User: What surface does this antibody Fv cover on its target, a DUF1456 family protein from an unclassified Gilliamella?

Target: MLFIMQANKIFNNLLHLAGLVETLDVVVELMKKSGYEVSISQIRDWRRSKNSKNYRAVPDYALEVLFNYLFDLKKSNVKNVL

Starting Fv: VH: QVQLQQSGAELVRPGTSVKISCKASGYQVTIYYIGWVKQRPGHGLEWIGDIHHGIEKINYNEKFKGKATLTADTSSSTAYMQLSSLTSEDSAVYFCATNILGRKYWGQGTTLTVSS VL: DIQMTQSSSSFSVSLGDRTTITCKASEDVQDDVAWFQQKPGNAPRLLISGANMLETGVPSRFSGSGSGKDYTLSITSLQTEDVATYYCQQYYGRPKTFGGGTKLEIK

Modelled complex:
Amino acid sequence: MLFIMQANKIFNNLLHLAGLVETLDVVVELMKKSGYEVSISQIRDWRRSKNSKNYRAVPDYALEVLFNYLFDLKKSNVKNVL
Amino acid sequence: QVQLQQSGAELVRPGTSVKISCKASGYQVTIYYIGWVKQRPGHGLEWIGDIHHGIEKINYNEKFKGKATLTADTSSSTAYMQLSSLTSEDSAVYFCATNILGRKYWGQGTTLTVSS
Amino acid sequence: DIQMTQSSSSFSVSLGDRTTITCKASEDVQDDVAWFQQKPGNAPRLLISGANMLETGVPSRFSGSGSGKDYTLSITSLQTEDVATYYCQQYYGRPKTFGGGTKLEIK
């Protein structure tokens, strides 16, 4: 189960890379724009290690939404930074 | 090269308002949120609020609701904080800050002095 | 509001020594803790986020640890440029809150 044990850590690292770890309400809005109703409590649980009482495995869509957000930022930055 | 450039020092009278600017260069202000922090000698650091213009989300520390108003202008890539009904308690250094791809960037600070 | 308490307001430390600064949260903040360095006249500088994630460009003599309510910043082999005030911050709850700061001085 090595792949499953890394997913929540990947999600947490994506939050840090996106600069959204301090504003999880923005993550709620990003999920909503992609058609998913999530709560801040769910997002916090997706950041927990497998050994935590409140552990919830991050769903694939949450990783996808956050990764696509970062990918879209890169495309926008290329156009606007230069 | 990411930079946050704040407006210069202000010396103002009690009861007036002031608007502090934070110009983002190297990226567009709509992409990442801008947070604001107050620092007074002997009182440490206080989070005022943050604004993410691109998704139209503004969060305030309840302590600063009615005191601070956060806005942003996309055409100039500038965030603003207006402080109203100024008192001597508002004399402080104010910083804007953002987080871009996991890195924290700070403006240089704006010193506000409220003097009768 | 979540309170962040730094137990010492200042330390005097010899060059080359190891020091630690502690920060206690009033409730579990799930490792959403940052450490900042600030020198007079400057903006704060991020050292550590997520309790233990060293910021790019920060010397490896800085490290963070802790979980739950109890967090620690460690500085090994203290250098003269490490003279500063250090703040912890939690960003788990709103409002985000800072510790009172710890001023580090050289003996």
């Amino acid at each position: 189960m090595l792949f499953i044990m890394q997913a929540n850590k990947i999600f947490n690292n994506l939050l840090h890379l996106a600069g959204l770890v301090e504003t999880l309400d923005v993550v709620v809005e990003l999920m909503k724009k992609s058609g998913y109703e999530v709560s801040i409590s769910q997002i916090r649980d997706w950041r927990r290690s497998k050994n935590s009482k409140n552990y919830r495995a991050v769903p694939d869509y949450a990783l996808e939404v956050l990764f696509n957000y970062l990918f879209d930022l890169k495309k926008s930055n290329v156009k606007n930074v230069l | 090269q990411v930079q946050l450039q704040q407006s210069g020092a202000e010396l103002v009278r009690p009861g007036t308002s002031v608007k502090i600017s934070c110009k983002a260069s190297g990226y567009q202000v709509t992409i990442y949120y801008i947070g604001w922090v107050k620092q007074r000698p002997g009182h440490g650091l206080e989070w005022i609020g943050d604004i993410h213009h691109g998704i139209e989300k503004i969060n305030y520390n309840e302590k600063f609701k009615g005191k601070a108003t956060l806005t942003a202008d996309t055409s100039s890539s500038t965030a603003y904080m207006q402080l109203s009904s100024l008192t001597s308690e508002d004399s402080a250094v104010y910083f804007c800050a953002t987080n871009i791809l996991g890195r924290k960037y700070w403006g240089q600070g704006t010193t506000l002095t409220v003097s009768s | 509001d979540i309170q962040m308490t730094q137990s010492s307001s200042s330390f005097s430390v010899s060059l080359g020594d190891r020091t630690t600064i502690t920060c206690k949260a009033s409730e579990d903040v799930q490792d959403d803790v940052a450490w900042f360095q600030q020198k007079p006249g400057n903006a704060p500088r991020l050292l550590i986020s997520g309790a233990n994630m060293l910021e790019t460009g920060v010397p490896s003599r800085f490290s963070g640890s802790g979980s739950g309510k109890d967090y620690t910043l460690s500085i090994t082999s203290l250098q003269t440029e490490d003279v500063a005030t250090y703040y912890c911050q939690q960003y788990y709850g709103r409002p985000k809150t800072f510790g009172g700061g710890t001023k580090l001085e050289i003996k």

Advisor: It covers several helices and their connecting loops. Target Glu22, Asp25 and Glu29 form an acidic stretch, Arg44, Arg47 and Arg48 form a basic patch, and His16 adjoins the nonpolar Leu17 and Ala18. HC and LC mark the binder's heavy and light chains, each numbered sequentially. Every structure and outcome here is computed, with no binding measurements behind it.

User: What does HC p.Gly102Thr do?

Advisor: This CDR-H3 glycine makes a backbone hydrogen bond with target His16. The mutant is predicted to bind more tightly and becomes the running best. Threonine rests against target Leu17, probably adding nonpolar contact that glycine cannot, while HC Tyr33 moves its hydrogen bond from target Glu22 to Asp25.

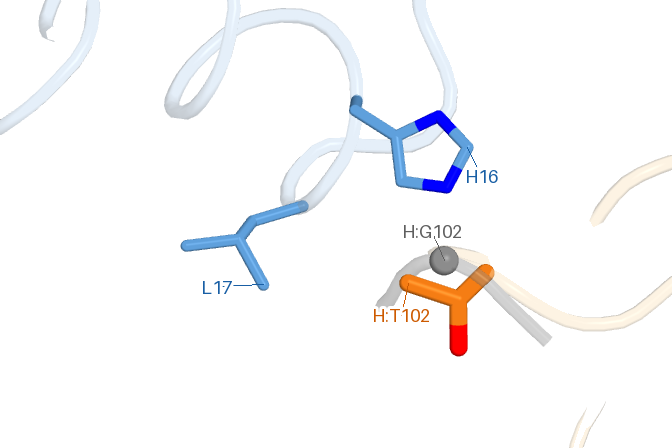
HC p.Gly102Thr beside target His16 and Leu17, with the old side chain gray, the new one orange and target residues blue. Dashes in these pictures mark polar contacts in a single prediction; the description keeps to bonds found in a majority of the models.

User: And LC p.Gln30Glu/p.Met53Arg?

Advisor: Gln30 in CDR-L1 hydrogen-bonds to target Arg48, and Met53 in CDR-L2 lies against target His16. The modelled interaction gets stronger, so both carry forward. Glu30 forms a salt bridge with Arg48, while Arg53 keeps the His16 contact and hydrogen-bonds to target Asn13 and His16. Both plausibly suit their polar surroundings, though this step cannot divide the credit.

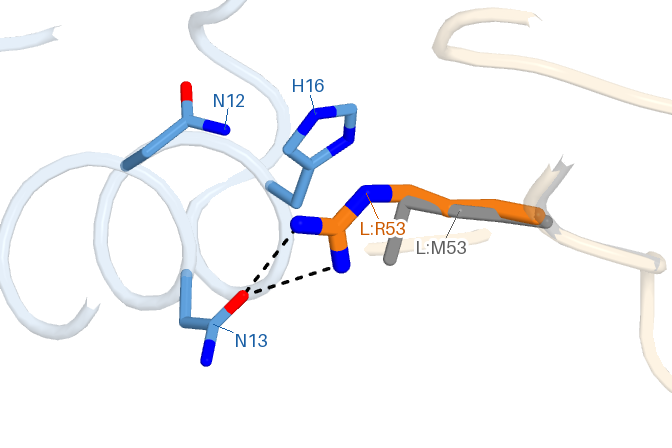
LC p.Met53Arg with target Asn12, Asn13 and His16.

User: What about LC p.Arg94Glu?

Advisor: Arg94 in CDR-L3 forms a salt bridge with target Asp25. Reversing its charge makes the modelled interaction much weaker, and the running best stands. Glu94 finds no steady partner, and HC Lys57 also loses its bridge to Asp25. The acidic stretch likely repels another carboxylate.

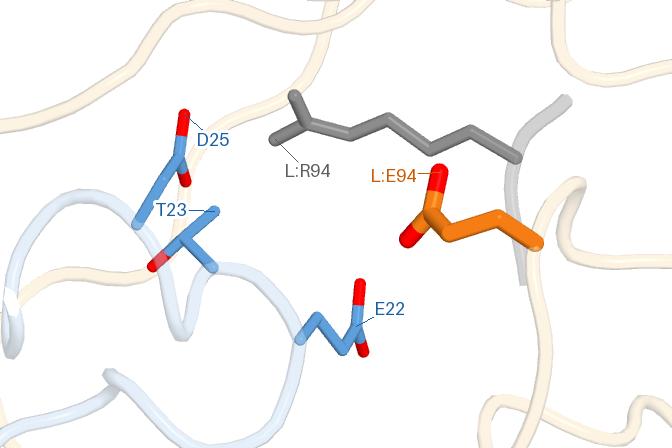
LC p.Arg94Glu with target Glu22, Thr23 and Asp25.

User: How does LC p.Tyr91Arg fare?

Advisor: This CDR-L3 tyrosine sits against target Val21 and Glu22. The mutant is predicted to bind far more weakly and is dropped. Arginine gains a salt bridge to Glu22, but the Val21 contact goes, as do contacts of HC Tyr33 and Lys57 with target Asp25. Since HC Lys104 and LC Lys96 already pair with Glu22, another positive charge may crowd the site.

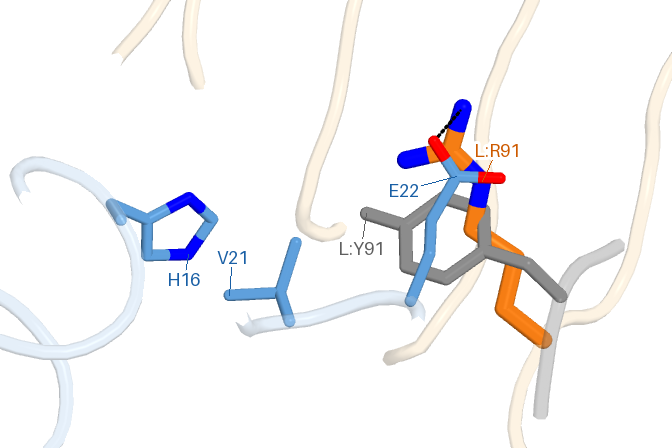
LC p.Tyr91Arg with target His16, Val21 and Glu22.

User: What happens with HC p.Thr102Gly/LC p.Lys96Leu?

Advisor: Thr102 touches target Leu17, and Lys96 in CDR-L3 has its salt bridge to Glu22. The modelled interaction gets weaker, so neither is kept. The pose shifts, Gly102 makes a backbone hydrogen bond with Leu17, and Leu96 only grazes Glu22. Undoing the earlier threonine gain probably contributes, leaving leucine's own effect unclear.

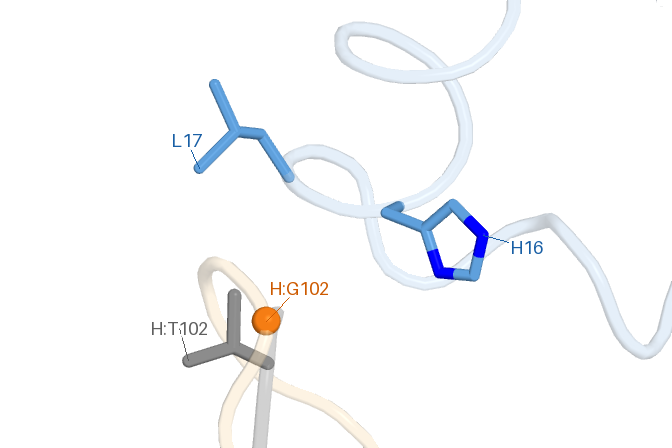
HC p.Thr102Gly with target His16 and Leu17.

User: And HC p.Gln28Asp/p.Leu101Phe?

Advisor: Gln28 in CDR-H1 brushes target Ser76 and Asn80, while Leu101 in CDR-H3 contacts target Ala18. This pair is predicted to bind more weakly and is set aside. Asp28 stays marginal, Phe101 reaches target Leu70 instead, and HC Tyr33 lets go of target Asp25 and Val26. The larger ring may displace the heavy chain, but neither mutation is tested alone.

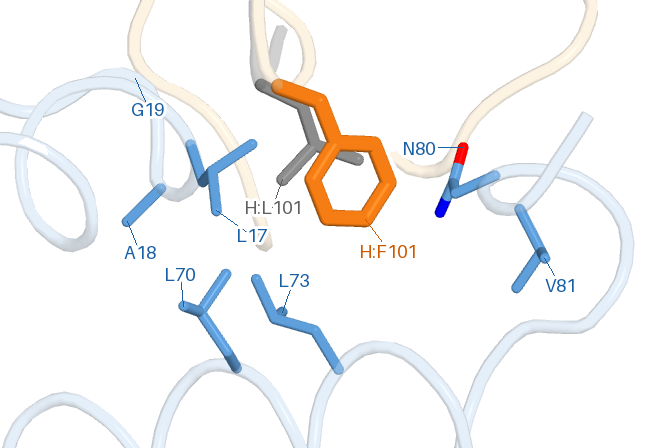
HC p.Leu101Phe with nearby target residues, including Ala18, Leu70 and Leu73.

User: What comes of HC p.Lys57Arg/LC p.Asp32Glu?

Advisor: Lys57 in CDR-H2 pairs with target Asp25, and Asp32 in CDR-L1 with target Arg47. Although both charges are preserved, the modelled interaction gets much weaker, and the running best stays. Arg57 bridges Asp25 and Glu29, and Glu32 bridges Arg44 and Arg47, but the pose shifts and HC Tyr33 loses Asp25. Longer side chains may win their extra bridges at the expense of overall fit.

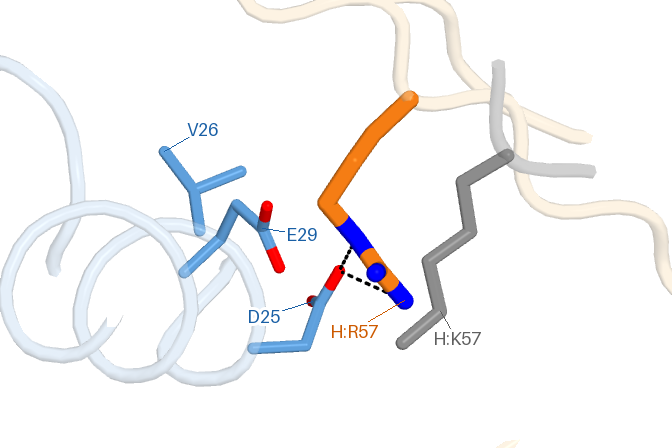
HC p.Lys57Arg with target Asp25, Val26 and Glu29.

User: What does LC p.Lys96His do?

Advisor: It replaces one of the lysines bridging to target Glu22. The design is predicted to bind more tightly and takes over as the running best. Histidine lies against Glu22 and hydrogen-bonds to its backbone. A snug polar contact, which leucine did not supply, seems to serve better here than the charge.

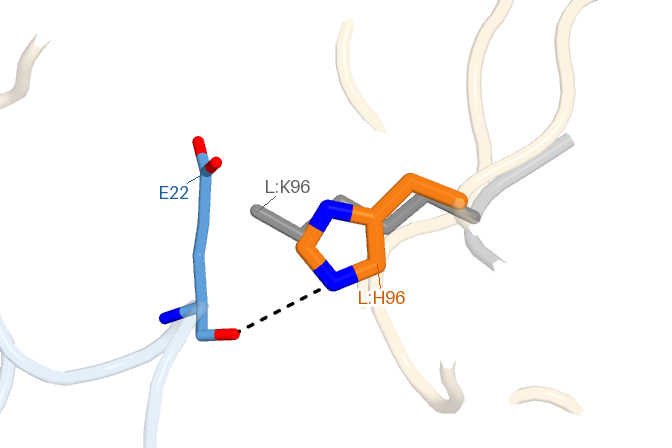
LC p.Lys96His with target Glu22.

User: And LC p.Tyr91Met?

Advisor: Tyr91 still contacts target Val21 and Glu22. The modelled interaction is essentially unchanged, so tyrosine stays. Methionine touches only Glu22, while HC Leu101 regains a contact with target Ala18 that lapsed in the previous step. The aromatic ring appears dispensable when its replacement is uncharged.

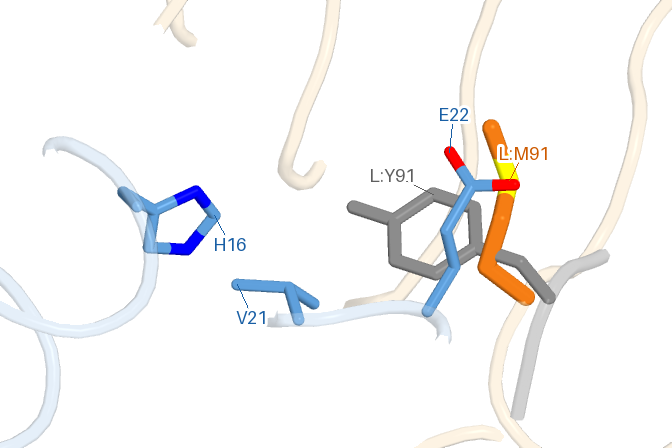
LC p.Tyr91Met with target His16, Val21 and Glu22.

User: How about LC p.Tyr92Leu/p.Arg94Asn?

Advisor: Tyr92 in CDR-L3 leans on target Arg44 and hydrogen-bonds to it through the backbone, while Arg94 pairs with Asp25. The mutant is predicted to bind far more weakly and is dropped. It has no reliable modelled placement, so its contacts cannot be read. Losing the Asp25 bridge would fit the earlier Arg94 result, but Tyr92 could matter too.

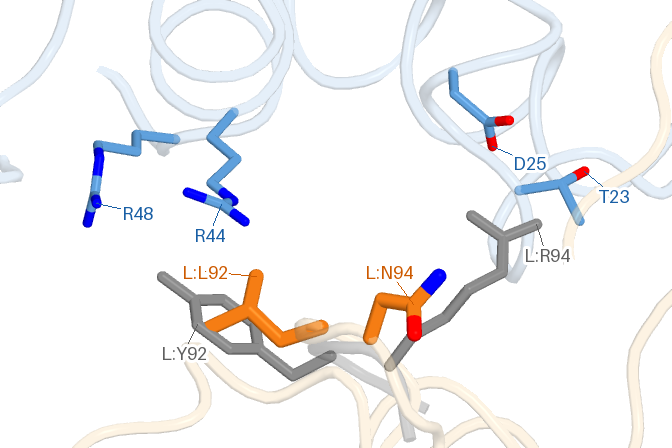
LC p.Tyr92Leu/p.Arg94Asn with target Thr23, Asp25, Arg44 and Arg48.

User: What about HC p.Tyr32Ser/p.Asn99Trp?

Advisor: Tyr32 in CDR-H1 touches target Gly19 and hydrogen-bonds to the Ala18 backbone, and Asn99 in CDR-H3 hydrogen-bonds to Glu22. The modelled interaction weakens greatly, leaving the running best in place. Ser32 has no lasting contact, and Trp99 lies against Gly19 and Glu22. Its bulk probably cannot make up for the lost hydrogen bonds, though either mutation could be responsible.

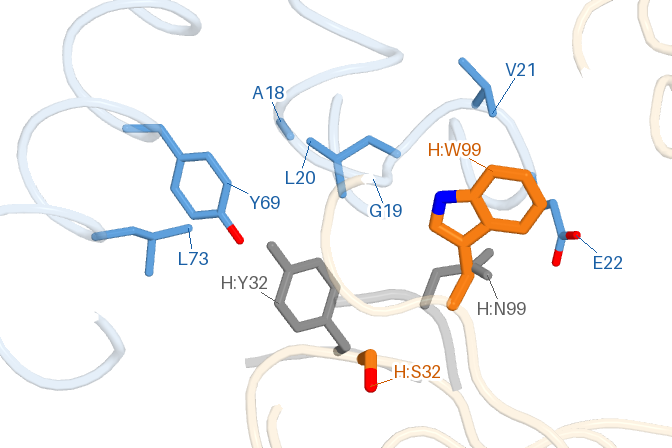
HC p.Tyr32Ser/p.Asn99Trp with nearby target residues, including Ala18, Gly19 and Glu22.

User: And LC p.Asp32Ser/p.Arg53Ile?

Advisor: Asp32 bridges to target Arg47, and Arg53 hydrogen-bonds to Asn13 and His16. This design is predicted to bind much more weakly and is not kept. Ser32 manages only a hydrogen bond to Arg47, Ile53 makes no stable contact, and HC Ile55 loses target Val26 and Glu29. Giving up two polar anchors together likely loosens the fit.

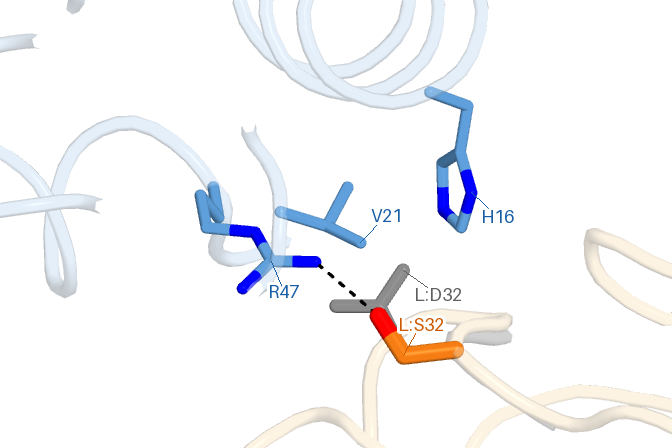
LC p.Asp32Ser with target His16, Val21 and Arg47, the old binder laid onto the new pose.

User: What does LC p.Arg53Lys do?

Advisor: It keeps the charge of the arginine that engages target Asn13 and His16. The modelled interaction gets weaker, so arginine stays. Lysine still touches His16 but makes neither hydrogen bond. This suggests that arginine's branched hydrogen-bonding tip matters beyond its charge, consistent with methionine and isoleucine lacking those bonds too.

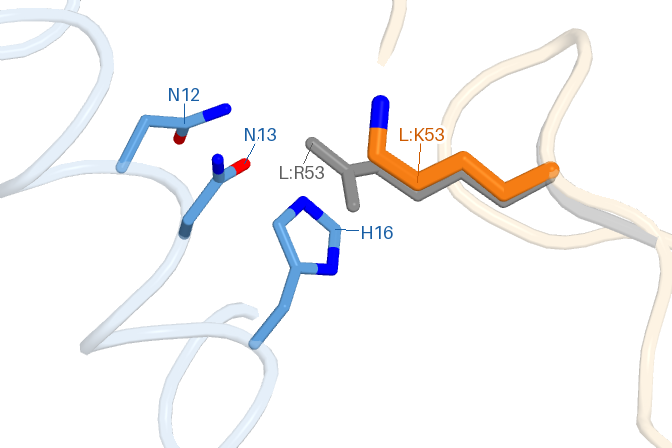
LC p.Arg53Lys with target Asn12, Asn13 and His16.

User: And HC p.Lys104Tyr?

Advisor: Lys104 in CDR-H3 forms a salt bridge with target Glu22. With tyrosine, the design is predicted to bind far more weakly, and the running best holds. The ring touches Glu22 without pairing its charge, and HC Tyr33 loses Asp25. With histidine at LC 96, Lys104 was the glutamate's only salt-bridge partner, which probably explains the cost.

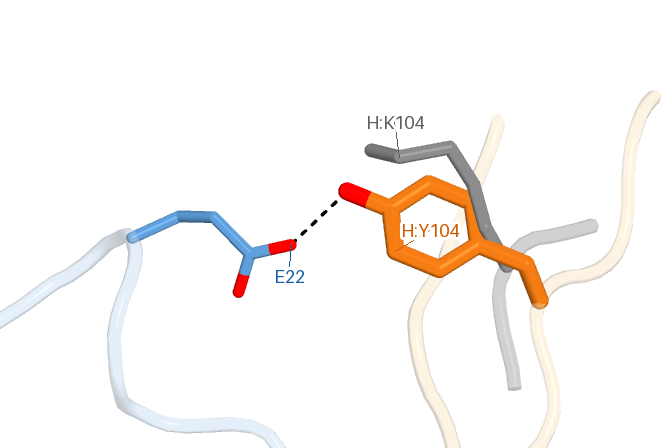
HC p.Lys104Tyr with target Glu22.

User: What happens with HC p.Ile55Leu/LC p.Tyr91Val?

Advisor: Ile55 in CDR-H2 rests on target Val26 and Glu29, and Tyr91 on Val21 and Glu22. The modelled interaction gets stronger, making this the running best. Leu55 keeps the same partners, Val91 touches only Glu22, and HC Leu101 regains target Ala18. Methionine at 91 gave similar contacts without a gain, so contacts alone do not explain this, and neither mutation can claim the credit.

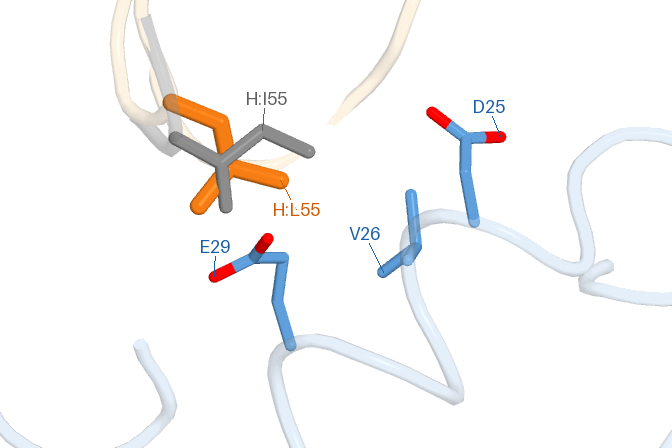
HC p.Ile55Leu with target Asp25, Val26 and Glu29.

User: How does LC p.Asp32Ser/p.Gly50Ser fare?

Advisor: Asp32 pairs with target Arg47, and Gly50 in CDR-L2 skims target His16. The mutant is predicted to bind more weakly, so both originals stay. Ser50 gains a hydrogen bond to His16, but Ser32 has no steady partner. The lost salt bridge likely outweighs that gain, although serine at 32 is never tested alone.

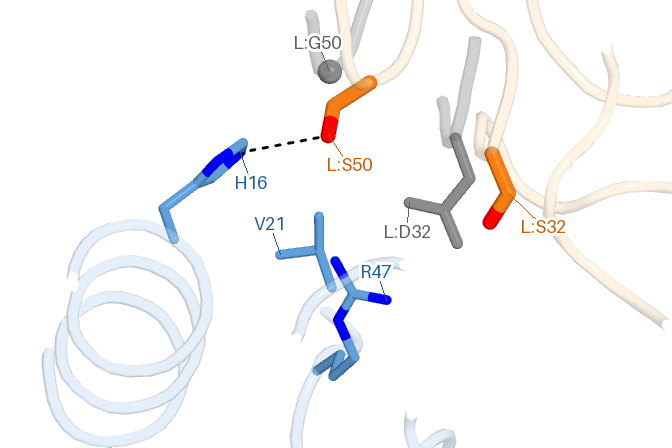
LC p.Asp32Ser/p.Gly50Ser with target His16, Val21 and Arg47.

User: Which design is best overall?

Advisor: It carries HC p.Ile55Leu/p.Gly102Thr and LC p.Gln30Glu/p.Met53Arg/p.Tyr91Val/p.Lys96His. It is predicted to bind far more tightly than the starting Fv, with a confidently modelled interface.

Final Fv: VH: QVQLQQSGAELVRPGTSVKISCKASGYQVTIYYIGWVKQRPGHGLEWIGDIHHGLEKINYNEKFKGKATLTADTSSSTAYMQLSSLTSEDSAVYFCATNILTRKYWGQGTTLTVSS VL: DIQMTQSSSSFSVSLGDRTTITCKASEDVEDDVAWFQQKPGNAPRLLISGANRLETGVPSRFSGSGSGKDYTLSITSLQTEDVATYYCQQVYGRPHTFGGGTKLEIK

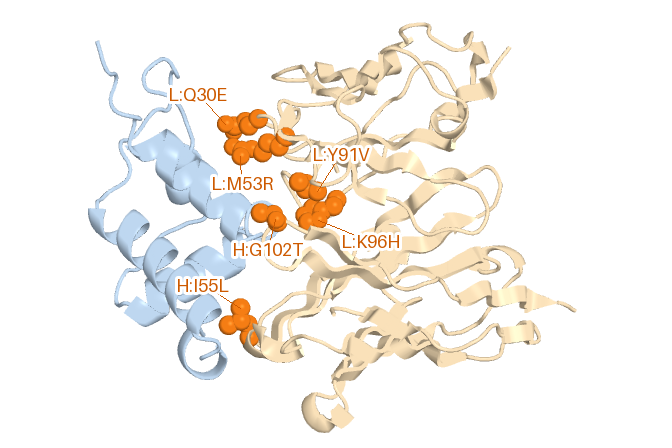
The whole final complex, with the target pale blue, the binder pale orange and side chains that differ from the start as orange spheres.

User: What does this target want from a binder?

Advisor: The predictions favor well-placed opposite charges: HC Lys104 at target Glu22 and LC Arg94 at Asp25, with more tentative support for LC Asp32 at Arg47 and LC Glu30 at Arg48. They also favor side chains that hydrogen-bond, with LC Arg53 reaching target Asn13 and His16, and LC His96 reaching the Glu22 backbone.

Modest uncharged side chains complete the fit: HC Thr102 on target Leu17, HC Leu101 on Ala18, HC Leu55 on Val26 and Glu29, and LC Val91 beside Glu22. HC Tyr33 on target Asp25 and LC Tyr92 on Arg44 persist in the best design, though neither is tested alone.

The predictions argue against an acid at LC 94, arginine at LC 91, lysine at LC 53 and tyrosine at HC 104. Paired mutations also suggest caution with large rings at HC 99 and 101, and with lengthening side chains that already form salt bridges. On this surface, an extra salt bridge is not expected to help if it unsettles the surrounding contacts.